Biochemist: The site mixes exposed hydrophobic side chains, basic residues and a strand backbone, so a binder has to cover grease while satisfying charges and hydrogen bonds. The target is UPF0102 protein A2X94_13325 from unclassified Bdellovibrionales, and the binder is a nanobody, numbered sequentially rather than by an antibody scheme.

Target: MGKYSRDLGIRAEEDALVWLLNCYRMRLLLRNFRCKVGEIDLILEEELPDGERELVFVEIRSRAEGSWVSALESVSFSKRRKLKRAIGMFLLRYDGRAKSARVDVLAQNGGAWEHIRNIRMDL

Starting nanobody: QVQLVESGGGLVQAGGSLRLSCAASGSNFIDYWQGWYRQAPGKQRELVAAIFRGNFKFYADSVKGRFTLSRDNAKNTVYLQMNSLKPEDTAVYYCNVEYAEDYWGQGTQVTVSS

Folding the sequences together gives this model.
Amino acid sequence: MGKYSRDLGIRAEEDALVWLLNCYRMRLLLRNFRCKVGEIDLILEEELPDGERELVFVEIRSRAEGSWVSALESVSFSKRRKLKRAIGMFLLRYDGRAKSARVDVLAQNGGAWEHIRNIRMDL
Amino acid sequence: QVQLVESGGGLVQAGGSLRLSCAASGSNFIDYWQGWYRQAPGKQRELVAAIFRGNFKFYADSVKGRFTLSRDNAKNTVYLQMNSLKPEDTAVYYCNVEYAEDYWGQGTQVTVSS
């Protein structure tokens, strides 16, 4: 990855975070979590309408990453497995109050965000 | 090695309930992903529910509110309580444990008649 490509990725992640915080009752816990087995772009905690809390693991995508595909199709089988493993590593250290979690994809398409909530995590 | 034994499948009327069990042997899986996948004829295998460390739960949208995943750590067993069953829940259900490698059970058939 070149420096130019990395800088564009950082800006996309910042824009995605701002979008999420404006749209939902979420609090950022961590960004750019990396471990031996994978990485997670954003980790947030959402306050649900019933007062319960849920962890939200977000994968951020842009059209610059390849040909046009749906947000769901843009997260490959191999990437989903690595994401699941990285989530497990994060959860070993998590001491907050959430008892459930989901994985979302946020994809930028033509200046708009497509938000896919609770994607399938294939093993 | 690790063995997973599934039980609790069967035939049930729509609106009914079943409880699946997955007993694991060979190691303690407290810090592992455990869960259930299902595969209907002609469909891809899909995650139904997963649990990590006995308390973090992930559910497919299609089963949220109807299915409940739980773990008995003393018995090293994961349970899937399936309520309000629908014909589209008909599938072979597979127990899965991920620890360094993936381990799968043999599958148990769930058939929901209308």

Structural biologist: Every structure and binding effect here is computed, not measured. Each mutant is compared with the template, the best design so far. Substitutions are always in the binder, and the partners they contact belong to the target.

Biochemist: In CDR2, Phe52 rests on the target's helix at Gly88, Leu91 and Leu92, and Phe56 on Leu55, Leu91 and Tyr94. Does Phe52→Lys + Phe56→Ile improve complementarity?

Structural biologist: No, predicted binding worsens greatly, and no reliable pose emerges. A charge against those leucines may be costly.

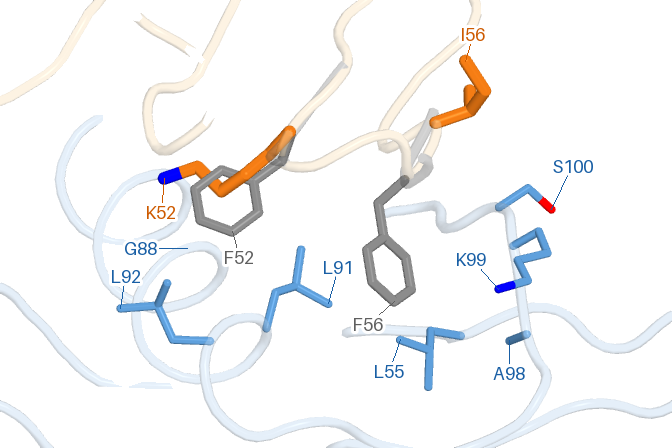
Phe52→Lys + Phe56→Ile overlaid on the template's pose near target Leu55, Leu91 and Leu92, with old side chains gray, new ones orange and target residues blue. Here and below, any dashes link polar atoms that lie close in one sampled model; only those that persist from model to model count as bonds in the text.

Biochemist: Asp31 in CDR1 only grazes Leu92. Summarise the consequence of Asp31→Asn + Phe52→Trp.

Structural biologist: Reduced predicted binding, with an uncertain placement. Tryptophan may be too bulky against the helix.

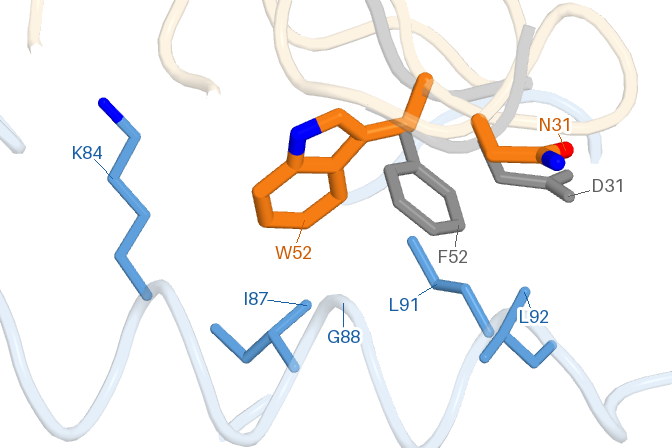
Asp31→Asn + Phe52→Trp near target Ile87, Gly88 and Leu91.

Biochemist: Arg53 lies against Leu92 and hydrogen-bonds to its backbone. True or false: Phe52→Met + Arg53→Pro would favor binding.

Structural biologist: False; it is predicted to disfavor binding strongly, leaving no dependable pose. Proline cannot donate that hydrogen bond and may distort CDR2.

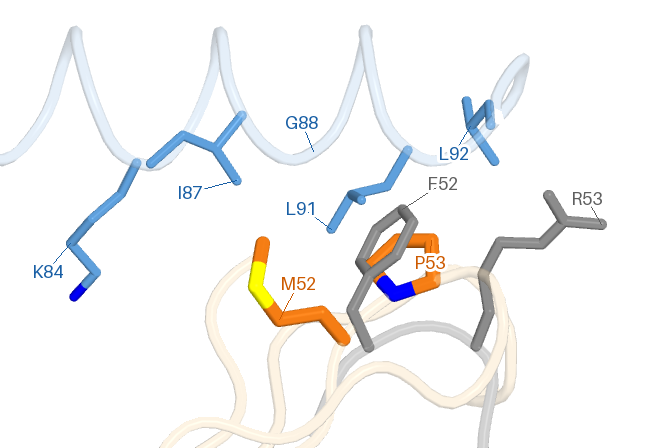
Phe52→Met + Arg53→Pro near target Gly88, Leu91 and Leu92.

Biochemist: Gly54 has no steady partner. Does binding get worse or better with Phe52→Met + Gly54→Lys?

Structural biologist: Much better, by prediction, and this becomes the template. Met52 packs against Ile87 and Leu91. Lys54 touches Leu91 and hydrogen-bonds to the backbone of Leu91, Leu92 and Tyr94, probably capping the exposed carbonyls at the helix's end. Binder Arg53 now bonds to the Gly88 backbone. Neither substitution is isolated, but Met52 is evidently tolerable, which points to proline as the previous mutant's problem.

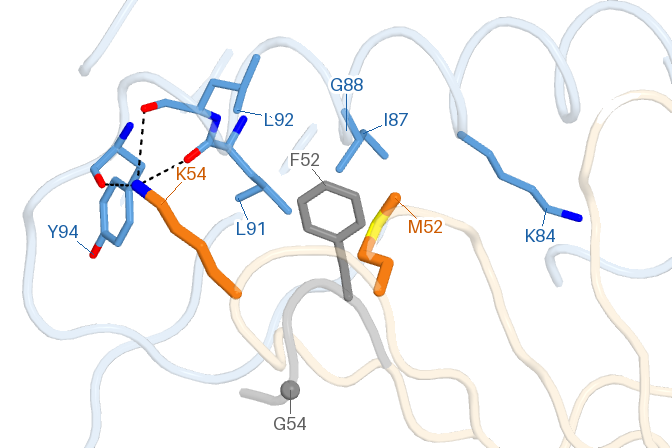
Phe52→Met + Gly54→Lys near target Ile87, Leu91, Leu92 and Tyr94.

Biochemist: The backbone of Tyr59 bonds to Asn118, while Glu101 in CDR3 lacks a steady partner. Does Tyr59→Val + Glu101→Asp improve the fit?

Structural biologist: No, predicted binding worsens. Val59 keeps the bond, Asp101 stays unengaged, and binder Glu46 gains contact with target Arg120. The contacts don't explain the loss.

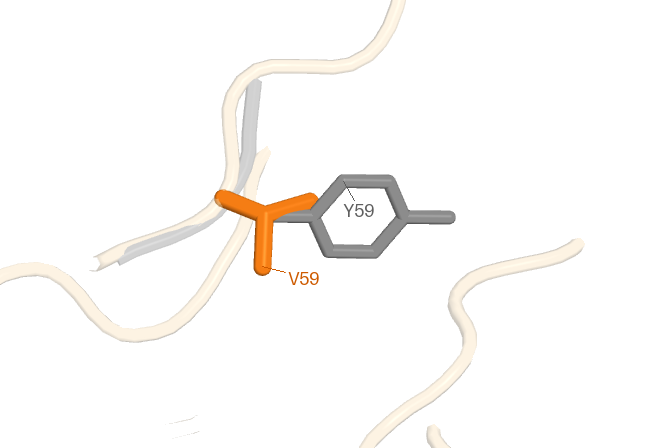
Tyr59→Val, with no target residue close enough to draw.

Biochemist: Asn55 just brushes Lys99. What follows from Asn55→Met + Tyr59→Met?

Structural biologist: Sharply reduced predicted binding, without a trustworthy pose. Either residue may help shape CDR2.

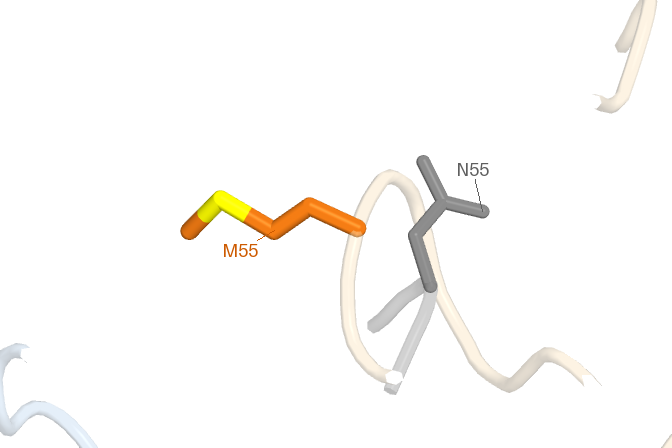
Asn55→Met, with no target residue near enough to show.

Biochemist: Phe56 now contacts Leu55, Leu91, Tyr94 and the loop from Ala98 to Ser100; binder Ala100 touches nothing steadily. True or false: Phe56→Asn + Ala100→Ser would favor binding.

Structural biologist: False; a large loss is predicted, and the placement is unresolved. A small polar amide probably suits this hydrophobic pocket poorly.

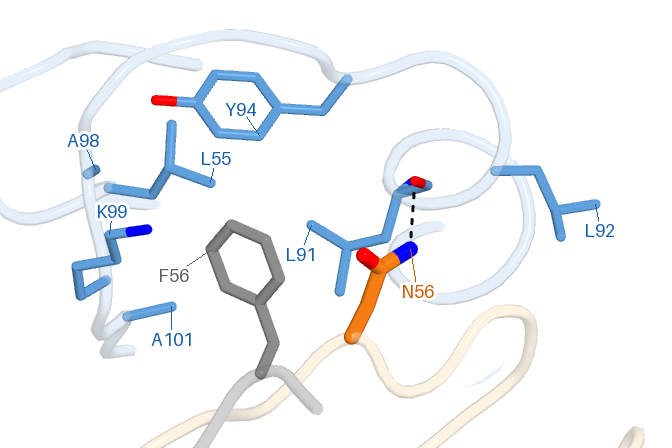
Phe56→Asn near target Leu55, Leu91 and Tyr94.

Biochemist: Besides its Gly88 bond, Arg53 leans on Leu91 and Leu92. Phe58 covers Ile87, Ala101 and Arg102. Worse or better with Arg53→Ser + Phe58→Pro?

Structural biologist: Far worse, most likely, with no convincing pose. Serine lacks arginine's reach, and proline could disturb the binder strand that pairs with the target.

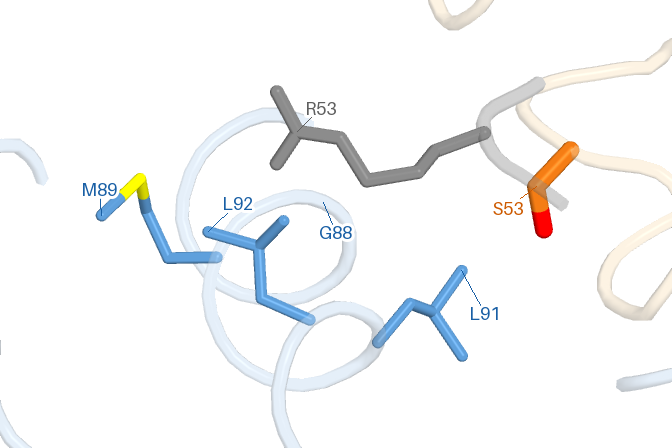
Arg53→Ser overlaid on the template's pose near target Gly88, Leu91 and Leu92.

Biochemist: Glu98 in CDR3 forms salt bridges with Arg81 and Lys84. Does Tyr59→Pro + Glu98→Tyr improve complementarity?

Structural biologist: No, predicted binding falls steeply, and no pose can be trusted. Tyrosine removes the charge, and proline lacks the backbone NH that may serve the Asn118 bond.

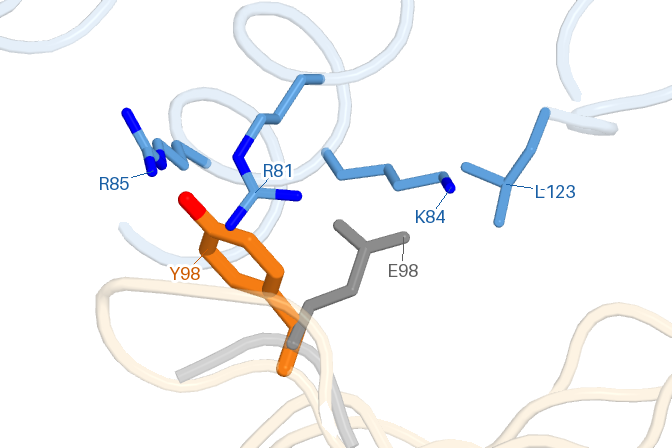
Glu98→Tyr overlaid on the template's pose near target Arg81, Lys84 and Arg85.

Biochemist: Lys54 bonds to the helix's end, and Tyr99 skims Arg81 and Arg85. Summarise the effect of Lys54→Phe + Tyr99→Asp.

Structural biologist: Greatly reduced predicted binding. Phe54 packs against Leu91 and Leu92 but loses the hydrogen bonds, Asp99 still only skims the arginines, and binder Met52 leaves Ile87. Greasy contact seems a poor replacement for the cap.

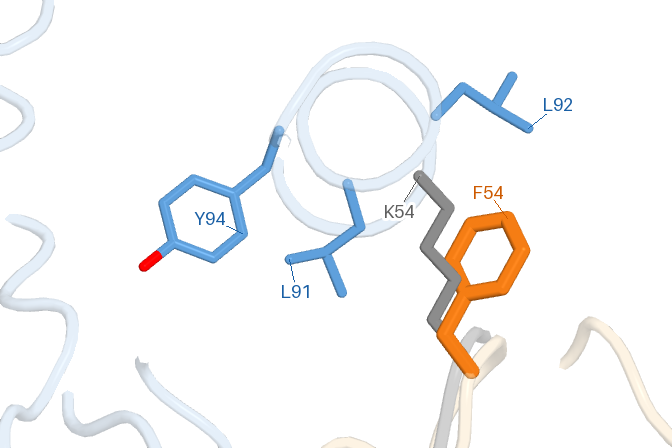
Lys54→Phe near target Leu91, Leu92 and Tyr94.

Biochemist: Met52 sits on Ile87 and Leu91, and Asp102 pairs with Arg81. True or false: Met52→Leu + Asp102→Trp would favor binding.

Structural biologist: False; the prediction is strongly unfavorable, with no settled pose. Tryptophan forfeits the salt bridge, and branched leucine may fit less well than flexible methionine.

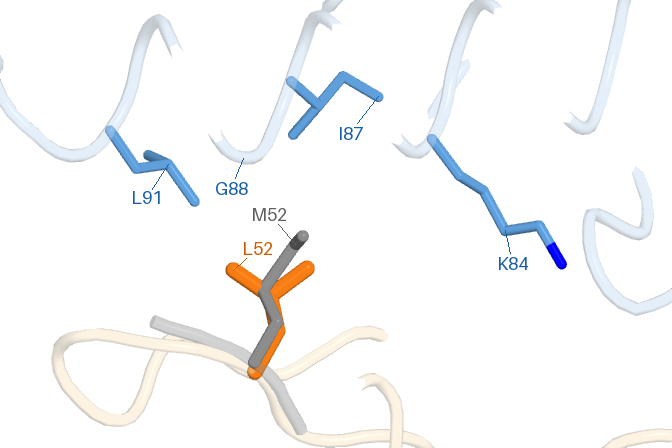
Met52→Leu near target Ile87, Gly88 and Leu91.

Biochemist: Arg53→Lys + Glu98→Asp keeps both charges, at the Gly88 bond and at the Arg81 and Lys84 bridges. Worse or better?

Structural biologist: Much worse, in the prediction. Asp98 bridges Arg81, Lys84 and also Arg85, but Lys53 touches Gly88 and Leu92 without the hydrogen bond, and binder Lys54 loses its packing on Leu91. Geometry seems to matter beyond charge.

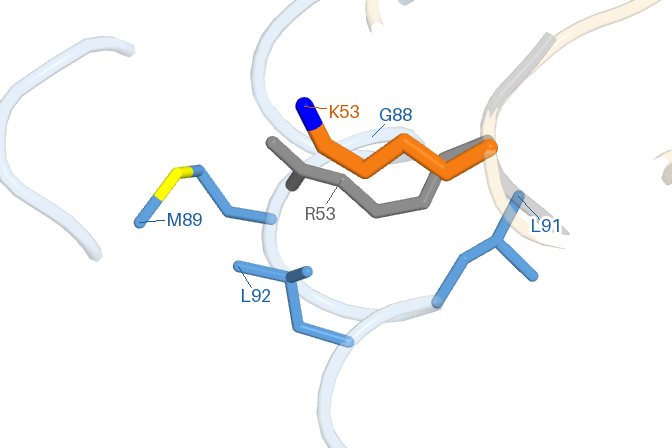
Arg53→Lys near target Gly88, Leu91 and Leu92.

Biochemist: Glu101 is unpartnered, while Asp102 bridges to Arg81. Does Glu101→Ser + Asp102→Asn improve the fit?

Structural biologist: No, computed binding worsens. Ser101 stays free and Asn102 merely brushes Leu123. Binder Glu98 also loses Arg81, and Met52 loses Ile87. This basic patch probably needs the negative charge.

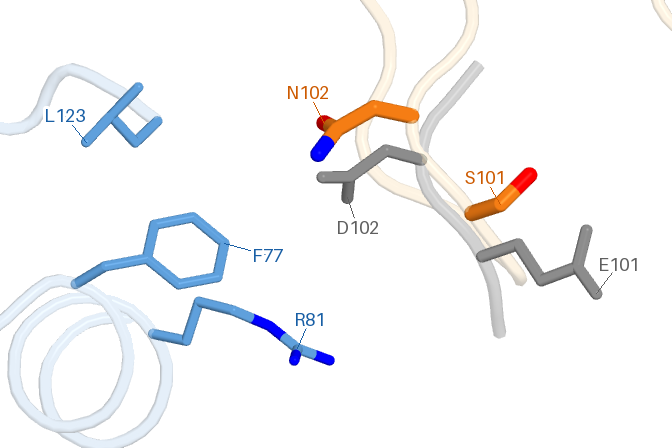
Glu101→Ser + Asp102→Asn near target Phe77, Arg81 and Leu123.

Biochemist: Trp33 in CDR1 contacts Lys84 and Met121, and Phe56 occupies the pocket by Leu55, Leu91 and Tyr94. What is the consequence of Trp33→Met + Phe56→Ile?

Structural biologist: Enhanced predicted binding, so both join the template. Met33 keeps only Lys84. Ile56 retains the pocket and trades Ala98 for Ala101, while binder Lys54 stops packing on Leu91. Smaller hydrophobic side chains may seat better, though the credit can't be divided. Ile56 also appeared in the first mutant, which casts suspicion on Lys52 there, albeit in a different template.

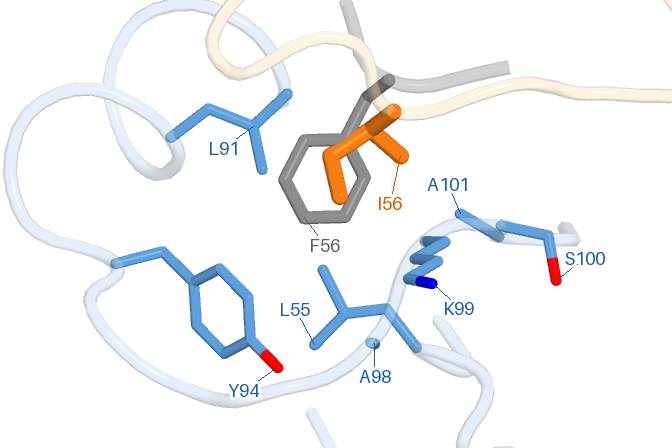
Phe56→Ile near target Leu55, Leu91, Tyr94 and Ala101.

Biochemist: Beside Ile56 in that pocket, Lys57 pairs backbone to backbone with Lys99 and Ala101. True or false: Ile56→Tyr + Lys57→Val would favor binding.

Structural biologist: False; predicted binding drops heavily, and the pose is uncertain. Tyrosine's hydroxyl may fit poorly where phenylalanine was accepted, or valine may upset the pairing.

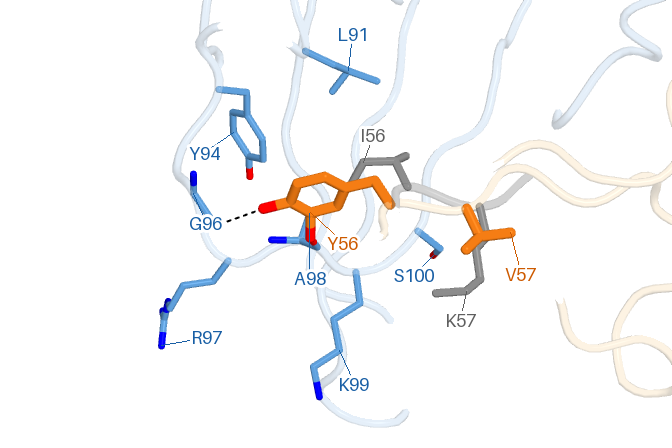
Ile56→Tyr + Lys57→Val near target Leu91, Tyr94 and Lys99.

Biochemist: Lys57→Thr + Glu98→Leu alters that paired residue and the acid facing Arg81 and Lys84. Worse or better?

Structural biologist: Far worse, most likely, with no credible pose. Leucine cannot form salt bridges, and threonine's share is unknown.

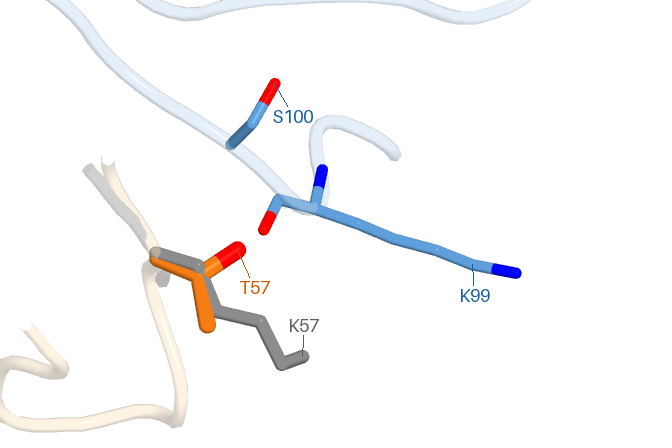
Lys57→Thr overlaid on the template's pose near target Lys99 and Ser100.

Biochemist: Which design is best overall?

Structural biologist: The one carrying Trp33→Met + Phe52→Met + Gly54→Lys + Phe56→Ile. It is predicted to bind far better than the start, with a confidently modelled interface.

Final nanobody: QVQLVESGGGLVQAGGSLRLSCAASGSNFIDYMQGWYRQAPGKQRELVAAIMRKNIKFYADSVKGRFTLSRDNAKNTVYLQMNSLKPEDTAVYYCNVEYAEDYWGQGTQVTVSS

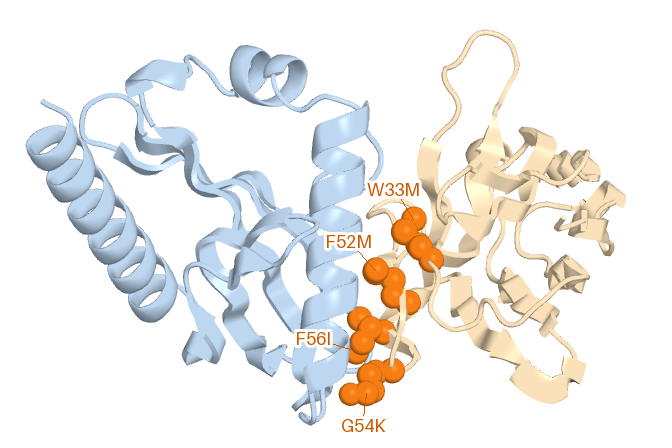
The final complex, with the target pale blue, the binder pale orange and side chains changed from the start as orange spheres.

Biochemist: What does this target want from a binder?

Structural biologist: The predictions favor an interface centered on CDR2: hydrophobic Met52, Ile56 and Phe58 around target Ile87 and Leu91, with Arg53 and Lys54 donating hydrogen bonds to the helix backbone. Binder Lys57 and Tyr59 add bonds through their own backbones. Acidic Glu98 and Asp102 in CDR3 meet target Arg81 and Lys84, where Met33 also packs. From the framework, Glu46 and Lys64 pair with target Arg120 and Glu54.

They disfavor prolines in CDR2, charge or extra bulk at binder position 52, polar groups at 56, replacing Arg53, Lys54 or Tyr59, and neutralising the contacting CDR3 acids. Because the substitutions all come in pairs, each single-position preference remains an inference.